Nanobody mutations at an AMP-binding enzyme C-terminal domain

A surface that mixes charged side chains, exposed backbone and small hydrophobic patches is hard to bind, because polar groups stripped of their water need new partners. The site on this target, an AMP-binding enzyme C-terminal domain-containing protein from Alkalibacillus, poses that problem for a nanobody. All structures and outcomes here are computed predictions, not experimental measurements.

Target sequence: MQQNEQLPETYQIESLITDHEQVVDAKVITIPHPEKGELIVAWVIANDSALTKEEIVKYCDRSNDISTPNYVLFTDEFPTTPSGKIQKIRLKEKALELINE

Starting nanobody: EVQVVESGGGLVQPGGSLRLSCAASGFSSSFIVFAIGWYRQAPGNQHERVAIINRKGTTAYPDSVKGRFTISRDNAKNTGYLQMNSLKSEDTAVYYCATALRNRYGLSWTYWGQGTQVTVSS

Structure prediction before any mutation:
């Protein structure tokens, strides 16, 4: 028996964001924060440059079953290893550089 | 073993058209091809995404190819297509297909093909 409740919440948030009609794909990571513990960051590939961070957060908030992202960042692609595995560590590093708070 | 195979490249004159195909196979039925993307790389440049389509049909294109390139997919065959019209010399590159496989838990892997050469030249 396998259910979404057995997955890390980041994967559940990815699935919810990817359900949005204007989202092609999403990868969700966490980064440390000195006061808040961890922040949730969603990296999003969208079909419309007008899609805003606020629209994605509001979309996530409608679920009520999972946490909403603290940050939403847009990209055209996700980094991979030569064998094709998504490198979430590189997404985390880039998010830290961009947020740097 | 997962295989991604591109076809349809070749030599074409400026203004011409080509249709690329991308077929994914070699994975268990517990995976789906969630997204198919086309990327290109010219000598001396980093690769760039020129089209992507997810399982629901949501697409994205950069401005450099919008209106000229169209991505589509056949979910039953796990195959993607890139229709390239009004080709220009700057479209000359090796075109790579990338497929994102996803299991029922949301885990994903991206697999790349070996590439197909597209040359736009008079």
């Amino acid at each position: 028996m396998q259910q979404n409740e057995q997955l890390p919440e980041t994967y559940q948030i990815e699935s919810l964001i990817t359900d949005h009609e204007q989202v092609v794909d999403a990868k969700v990571i966490t980064i440390p924060h000195p006061e808040k513990g961890e922040l949730i960051v969603a990296w999003v590939i969208a079909n419309d440059s007008a899609l805003t961070k606020e629209e994605i957060v509001k979309y996530c908030d409608r679920s009520n079953d999972i946490s909403t992202p603290n940050y939403v960042l847009f990209t055209d692609e996700f980094p991979t290893t030569p064998s094709g595995k998504i490198q979430k560590i590189r997404l985390k590093e880039k998010a830290l550089e961009l947020i740097n708070e | 073993e997962v295989q991604v195979v591109e076809s349809g490249g070749g030599l074409v004159q400026p203004g011409g058209s080509l249709r690329l195909s991308c077929a994914a196979s070699g994975f268990s039925s517990s995976f789906i091809v969630f997204a198919i993307g086309w990327y290109r790389q010219a000598p001396g440049n980093q690769h760039e995404r020129v089209a992507i389509i997810n399982r629901k049909g949501t697409t994205a294109y950069p401005d450099s190819v919008k209106g000229r390139f169209t991505i589509s997919r056949d979910n039953a065959k796990n195959t993607g297509y890139l229709q390239m019209n009004s080709l220009k010399s700057e479209d000359t590159a090796v075109y790579y297909c990338a497929t994102a496989l996803r299991n029922r838990y949301g885990l994903s892997w991206t697999y790349w093909g070996q590439g197909t050469q597209v040359t736009v030249s008079s």

Numbering is sequential along each chain and follows no antibody scheme. Target residues are labelled as such, and all others belong to the binder. Each mutant is built from, and compared with, the best design so far, called the incumbent.

1. F34->Y/L107->G. In CDR1, F34 rests against target T18 and D25, while L107 in CDR3 grazes target Y11. The mutant ranks worse than the start. Y34 hydrogen-bonds to the backbone of target V24 but leaves target T18, and G107 makes no lasting contact. Lost packing or a floppier loop may outweigh the new bond.

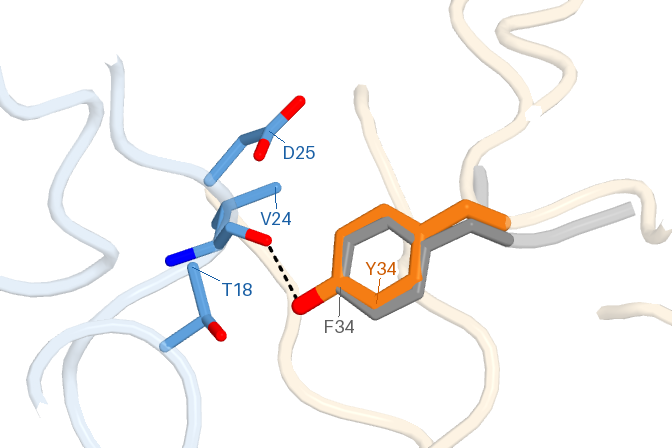
F34->Y beside target T18, V24 and D25, with the old side chain gray, the new one orange and target residues blue. The close-ups each come from a single predicted structure, whose polar contacts are dashed; the text follows the consensus of the predictions, so the two can differ.

2. F34->N/W109->Y. F34 lies against target T18 and D25, and W109 in CDR3 against target K85. This pair scores below the start. N34 only brushes target V24 and D25, while Y109 covers target G84 and K85. Shrinking two aromatic residues plausibly buries less surface.

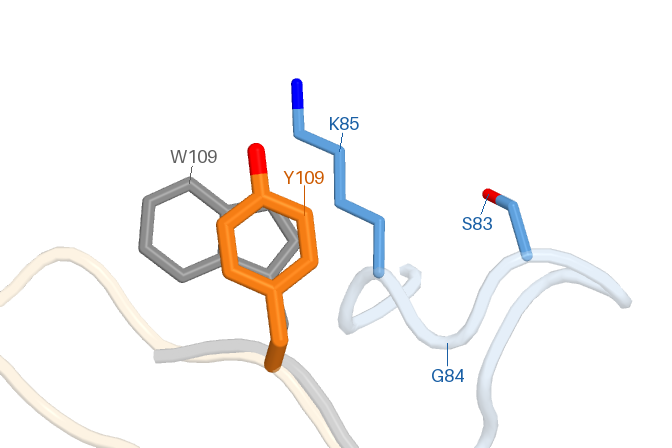
W109->Y near target S83, G84 and K85.

3. K56->N/Y105->K. K56 in CDR2 hydrogen-bonds to the backbone of target T18 and D19, and Y105 in CDR3 lightly touches target L7 and Y11. The result ranks far worse, and the binder cannot be placed reliably. Lysine may suit the carbonyls at that helix end, though either mutation could be responsible.

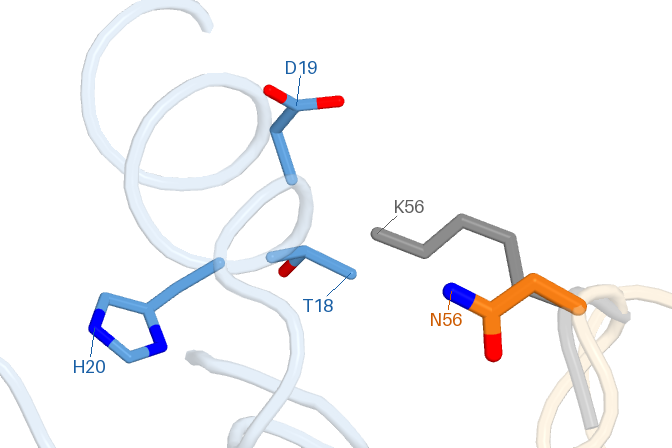
K56->N, overlaid on the incumbent's pose, with target T18, D19 and H20.

4. F34->N/A100->I. F34 contacts target T18 and D25, whereas A100 in CDR3 has no stable partner. The mutant scores above the start and becomes the incumbent. In a shifted pose, N34 hydrogen-bonds to the backbone of target V24, and I100 leans on target D25. Framework R49 trades target D76 for the backbone of target A46 and N47. Isoleucine may replace packing lost with the phenyl ring, which would explain why N34 fares differently than in mutant 2.

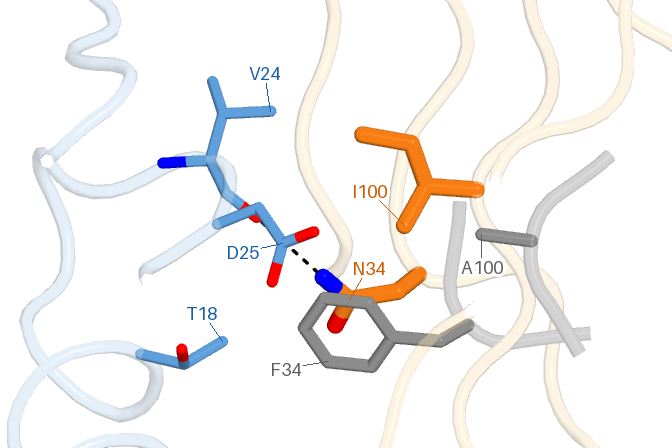
F34->N/A100->I with target T18, V24 and D25.

5. S108->H/Y111->H. In CDR3, S108 hydrogen-bonds to target D25 and K27. Y111 lies over target S83 and G84, bonding to the former's backbone. This mutant ranks far worse and has no dependable pose. Histidine may crowd the serine's site or fall short of the tyrosine's reach.

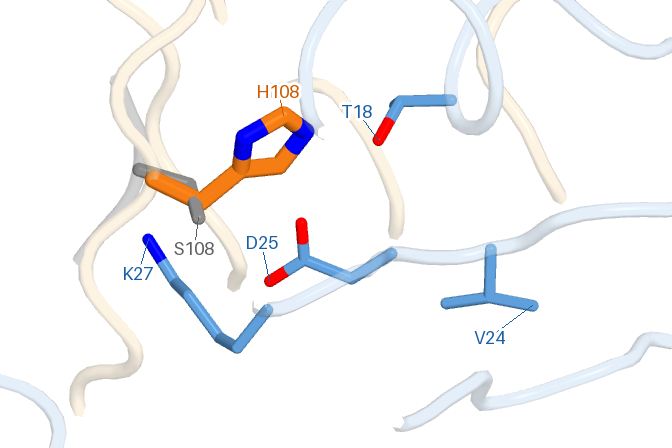
S108->H, overlaid on the incumbent's pose, with target T18, V24, D25 and K27.

6. I100->K/S108->N. Both old residues meet target D25, and S108 also bonds to target K27. The pair scores far below the incumbent. With the placement uncertain, contacts offer no explanation, but a lysine near target K27 or a bulkier residue at 108 could disturb this polar cluster.

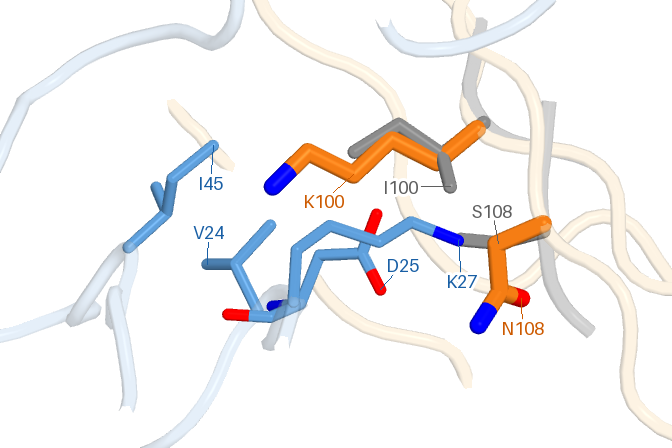
I100->K/S108->N, overlaid on the incumbent's pose, with target V24, D25, K27 and I45.

7. L107->D/T110->R. L107 rests on target Y11. T110, also in CDR3, touches target T80 and pairs backbone to backbone with target G84. The mutant ranks far better, and both mutations carry forward. R110 keeps those contacts and adds a salt bridge to target E77, while D107 just grazes target K85. The pose shifts, with N34 now bonding to target D25. The salt bridge is a likely contributor, though its effect is not isolated.

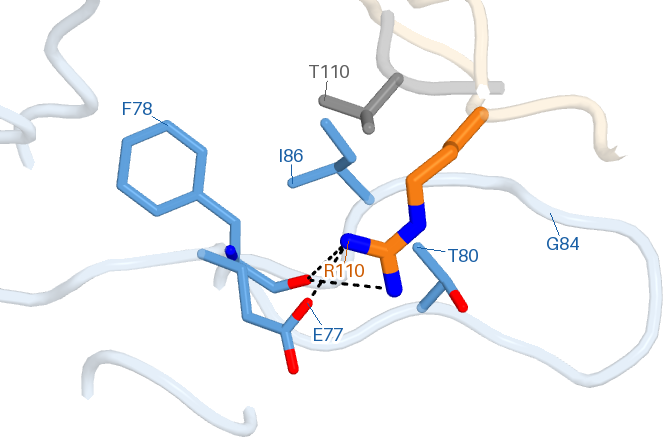
T110->R among target E77, F78, T80, G84 and I86.

8. N103->D/R110->S. N103 in CDR3 has no regular contact, while R110 engages target E77, T80 and G84. The mutant scores below the incumbent. D103 stays unengaged, and S110 retains only the backbone bond to target G84. Despite contacts gained elsewhere, losing the arginine's charge and packing probably hurts.

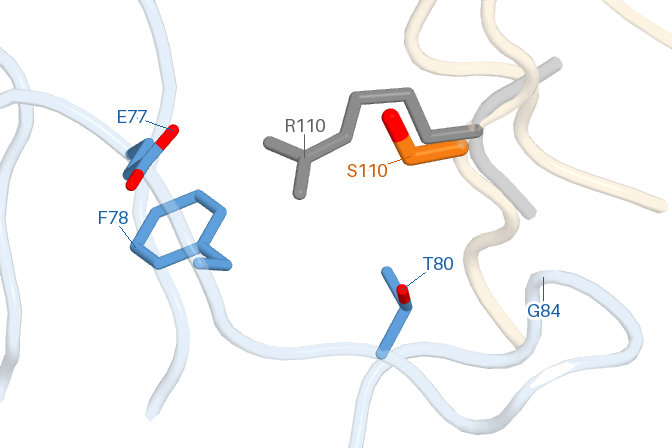
R110->S with target E77, F78, T80 and G84.

9. A60->M/Y61->R. In CDR2, A60 sits against target N47, and Y61 has no steady partner. The result ranks far worse. Yet M60 reaches target I45, N47 and D76, and R61 forms a salt bridge and a backbone hydrogen bond with target D48. These added contacts do not explain the drop.

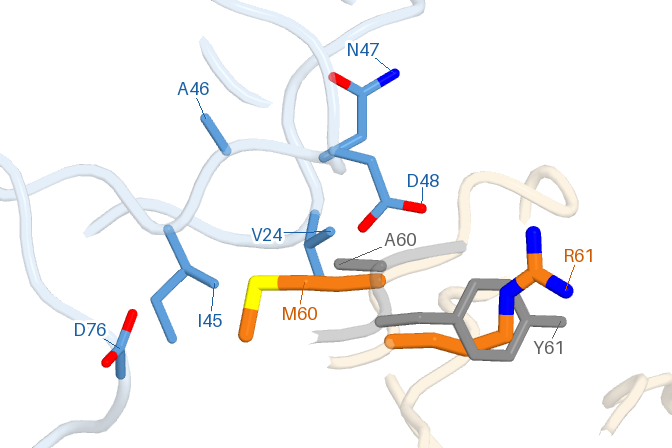
A60->M/Y61->R near target I45, N47, D48 and D76.

10. Y61->N/S108->Y. Y61 makes no lasting contact. S108 bonds to target K27 and nestles against target I86, pairing with its backbone. This mutant scores far below the incumbent. N61 remains free, while Y108 keeps target I86 and exchanges target K27 for target D25. The ring may be too bulky here.

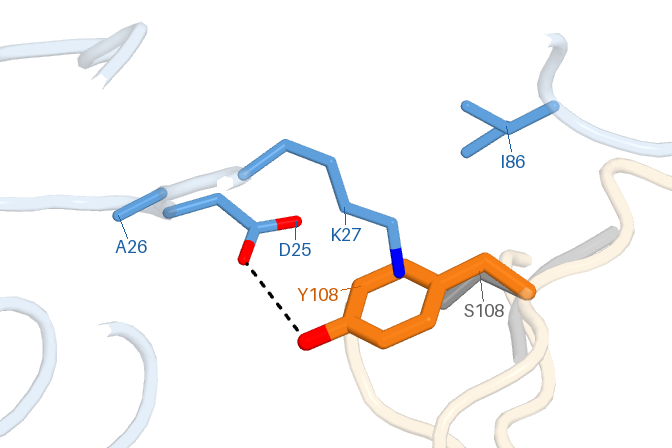
S108->Y beside target D25, A26, K27 and I86.

11. R102->F/W109->Y. R102 in CDR3 touches target Y11 and forms a salt bridge with target D25, close to the like charge of target K27. W109 covers target G84 and K85. The pair ranks worse. Y109 keeps the same neighbours, but F102 merely brushes target K27, suggesting a cost to losing a polar partner for target D25. The smaller ring at 109 may also matter.

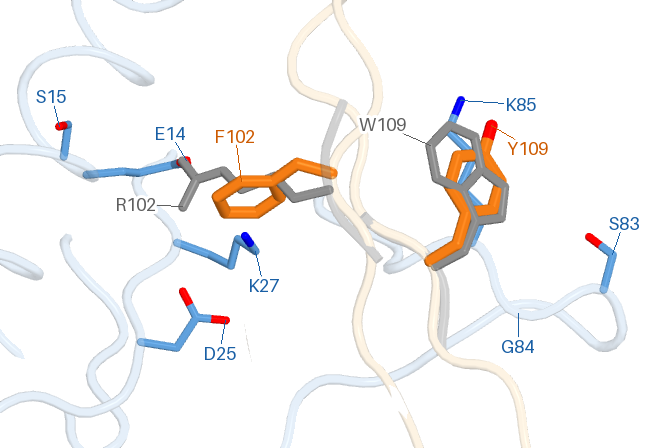
R102->F/W109->Y with target D25, K27, G84 and K85.

12. T58->V/N103->G. T58 in CDR2 bonds to the backbone of target E21 and touches target Q22, V24 and N47, while N103 is unengaged. The mutant ranks about level with the incumbent, which stays. V58 packs against all of those residues without the hydrogen bond, so the threonine hydroxyl appears dispensable.

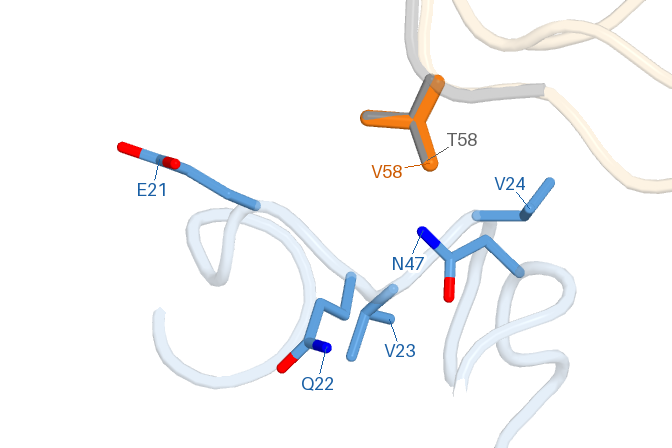
T58->V near target E21, Q22, V24 and N47.

13. T58->F/R102->H. T58 meets target E21, Q22, V24 and N47, and R102 contacts target Y11 and D25 near target K27. Scoring above the incumbent, this mutant replaces it. F58 lies against target E21 and bonds through its own backbone to target N47, while H102 hydrogen-bonds to target D25. The pose shifts, returning N34 to the backbone of target V24. A mostly neutral histidine may satisfy the aspartate without repelling the lysine, though the new phenyl ring could contribute too.

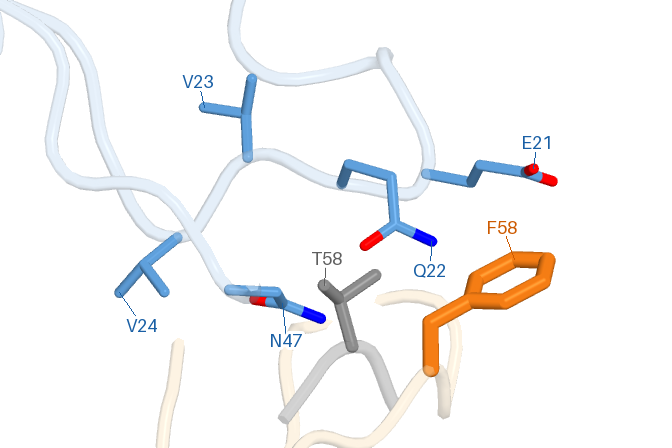
T58->F near target E21, Q22, V24 and N47.

14. F58->N/W109->Y. The ring of F58 rests on target E21, and that of W109 on target G84 and K85. The mutant ranks far worse. N58 bonds to the backbone of target H20, E21 and V23, and Y109 keeps its neighbours, but R49 loses target A46 and N47. The new bonds may not repay that rearrangement. Y109 is also suspect, having accompanied the declines in mutants 2 and 11.

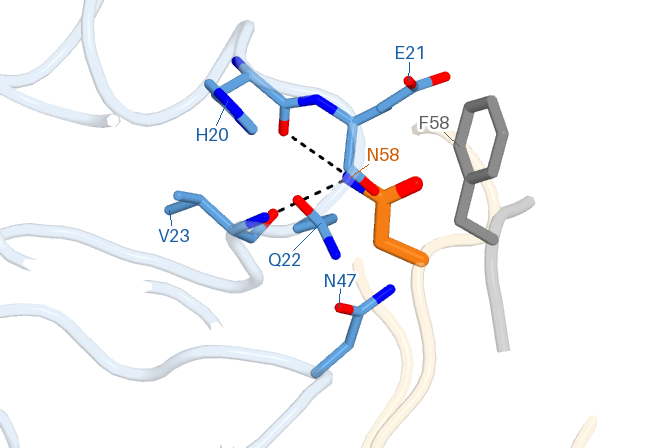
F58->N with target H20, E21, V23 and N47.

15. Y105->S/S108->N. Y105 lies against target L7 and Y11, while S108 engages target D25, K27 and I86. The pair scores far below the incumbent, and no trustworthy pose emerges. Lost aromatic packing and crowding at 108 are both plausible causes.

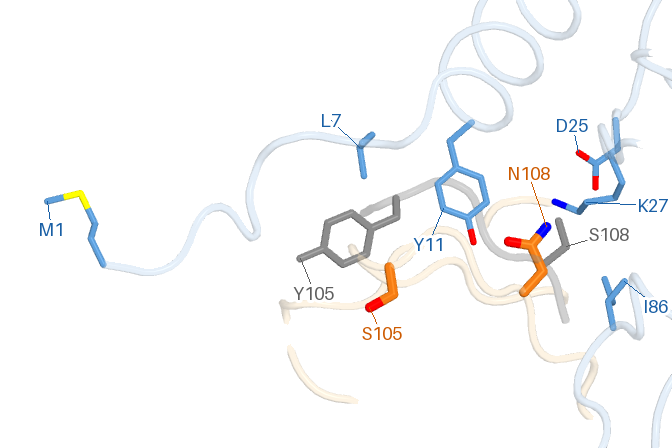
Y105->S/S108->N with target L7, Y11, D25, K27 and I86.

16. N34->S/R110->S. N34 bonds to the backbone of target V24, and R110 contacts target E77, F78, T80 and G84. This mutant ranks far worse. S34 turns to target D25, S110 keeps only target G84, and CDR2 loses contacts. As in mutant 8, removing the arginine seems costly, and the change at 34 may compound it.

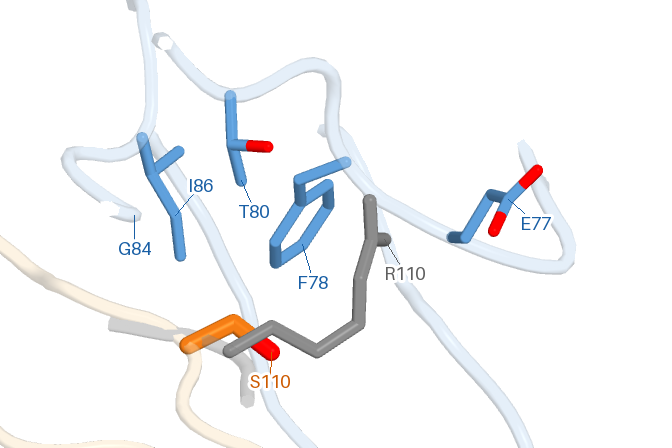
R110->S among target E77, F78, T80, G84 and I86.

17. I52->K/H102->K. I52 in CDR2 sits against target V24 and N47, and H102 bonds to target D25. The mutant scores far below the incumbent and lacks a reliable pose. K52 would put a charge against a hydrophobic valine, while K102 may restore repulsion from target K27.

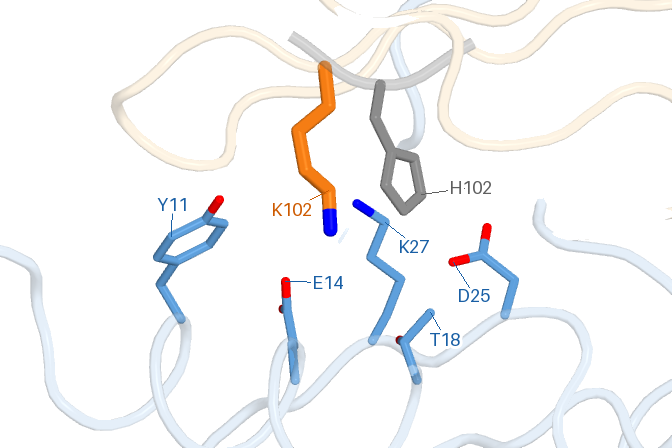
H102->K, overlaid on the incumbent's pose, with target Y11, E14, T18, D25 and K27.

The best design is mutant 13, which carries F34->N/T58->F/A100->I/R102->H/L107->D/T110->R. It ranks far better than the start, and its interface is predicted with confidence.

Final sequence: EVQVVESGGGLVQPGGSLRLSCAASGFSSSFIVNAIGWYRQAPGNQHERVAIINRKGFTAYPDSVKGRFTISRDNAKNTGYLQMNSLKSEDTAVYYCATILHNRYGDSWRYWGQGTQVTVSS

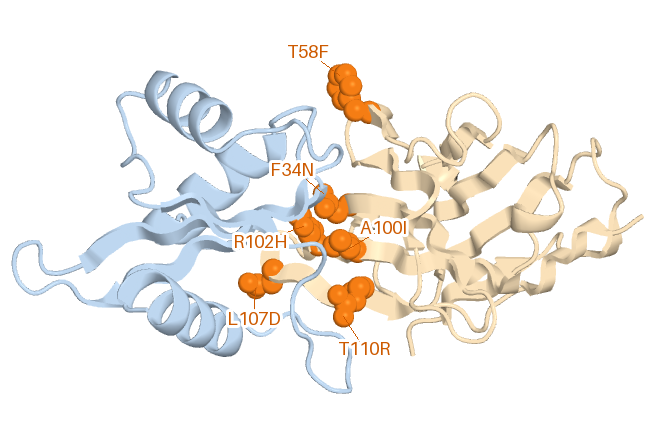
The final complex, with the target pale blue, the binder pale orange and side chains that differ from the start as orange spheres.

Because the mutations come in pairs, what this target wants at any single position remains an inference. The predictions favor an interface carried largely by CDR3. A long, positive side chain at 110 reaches target E77 while its backbone pairs with target G84. Around target D25 and K27, the preferred set is a small serine at 108, a hydrophobic isoleucine at 100 and a largely neutral hydrogen-bonding residue at 102. Aromatics flank these, with Y105 on target L7 and Y11, and W109 and Y111 along the target loop from S83 to K85. D107 adds a hydrogen bond to target Y11.

Elsewhere, the predictions favor polar side chains that meet exposed target backbone, as N34, R49, N54 and K56 do, supported by nonpolar packing from I52, F58 and a small A60. They disfavor mutants that enlarge S108, shorten R110, replace the CDR3 aromatics or put lysine at 52 or 100. Extra hydrogen bonds and salt bridges do not by themselves ensure stronger predicted binding.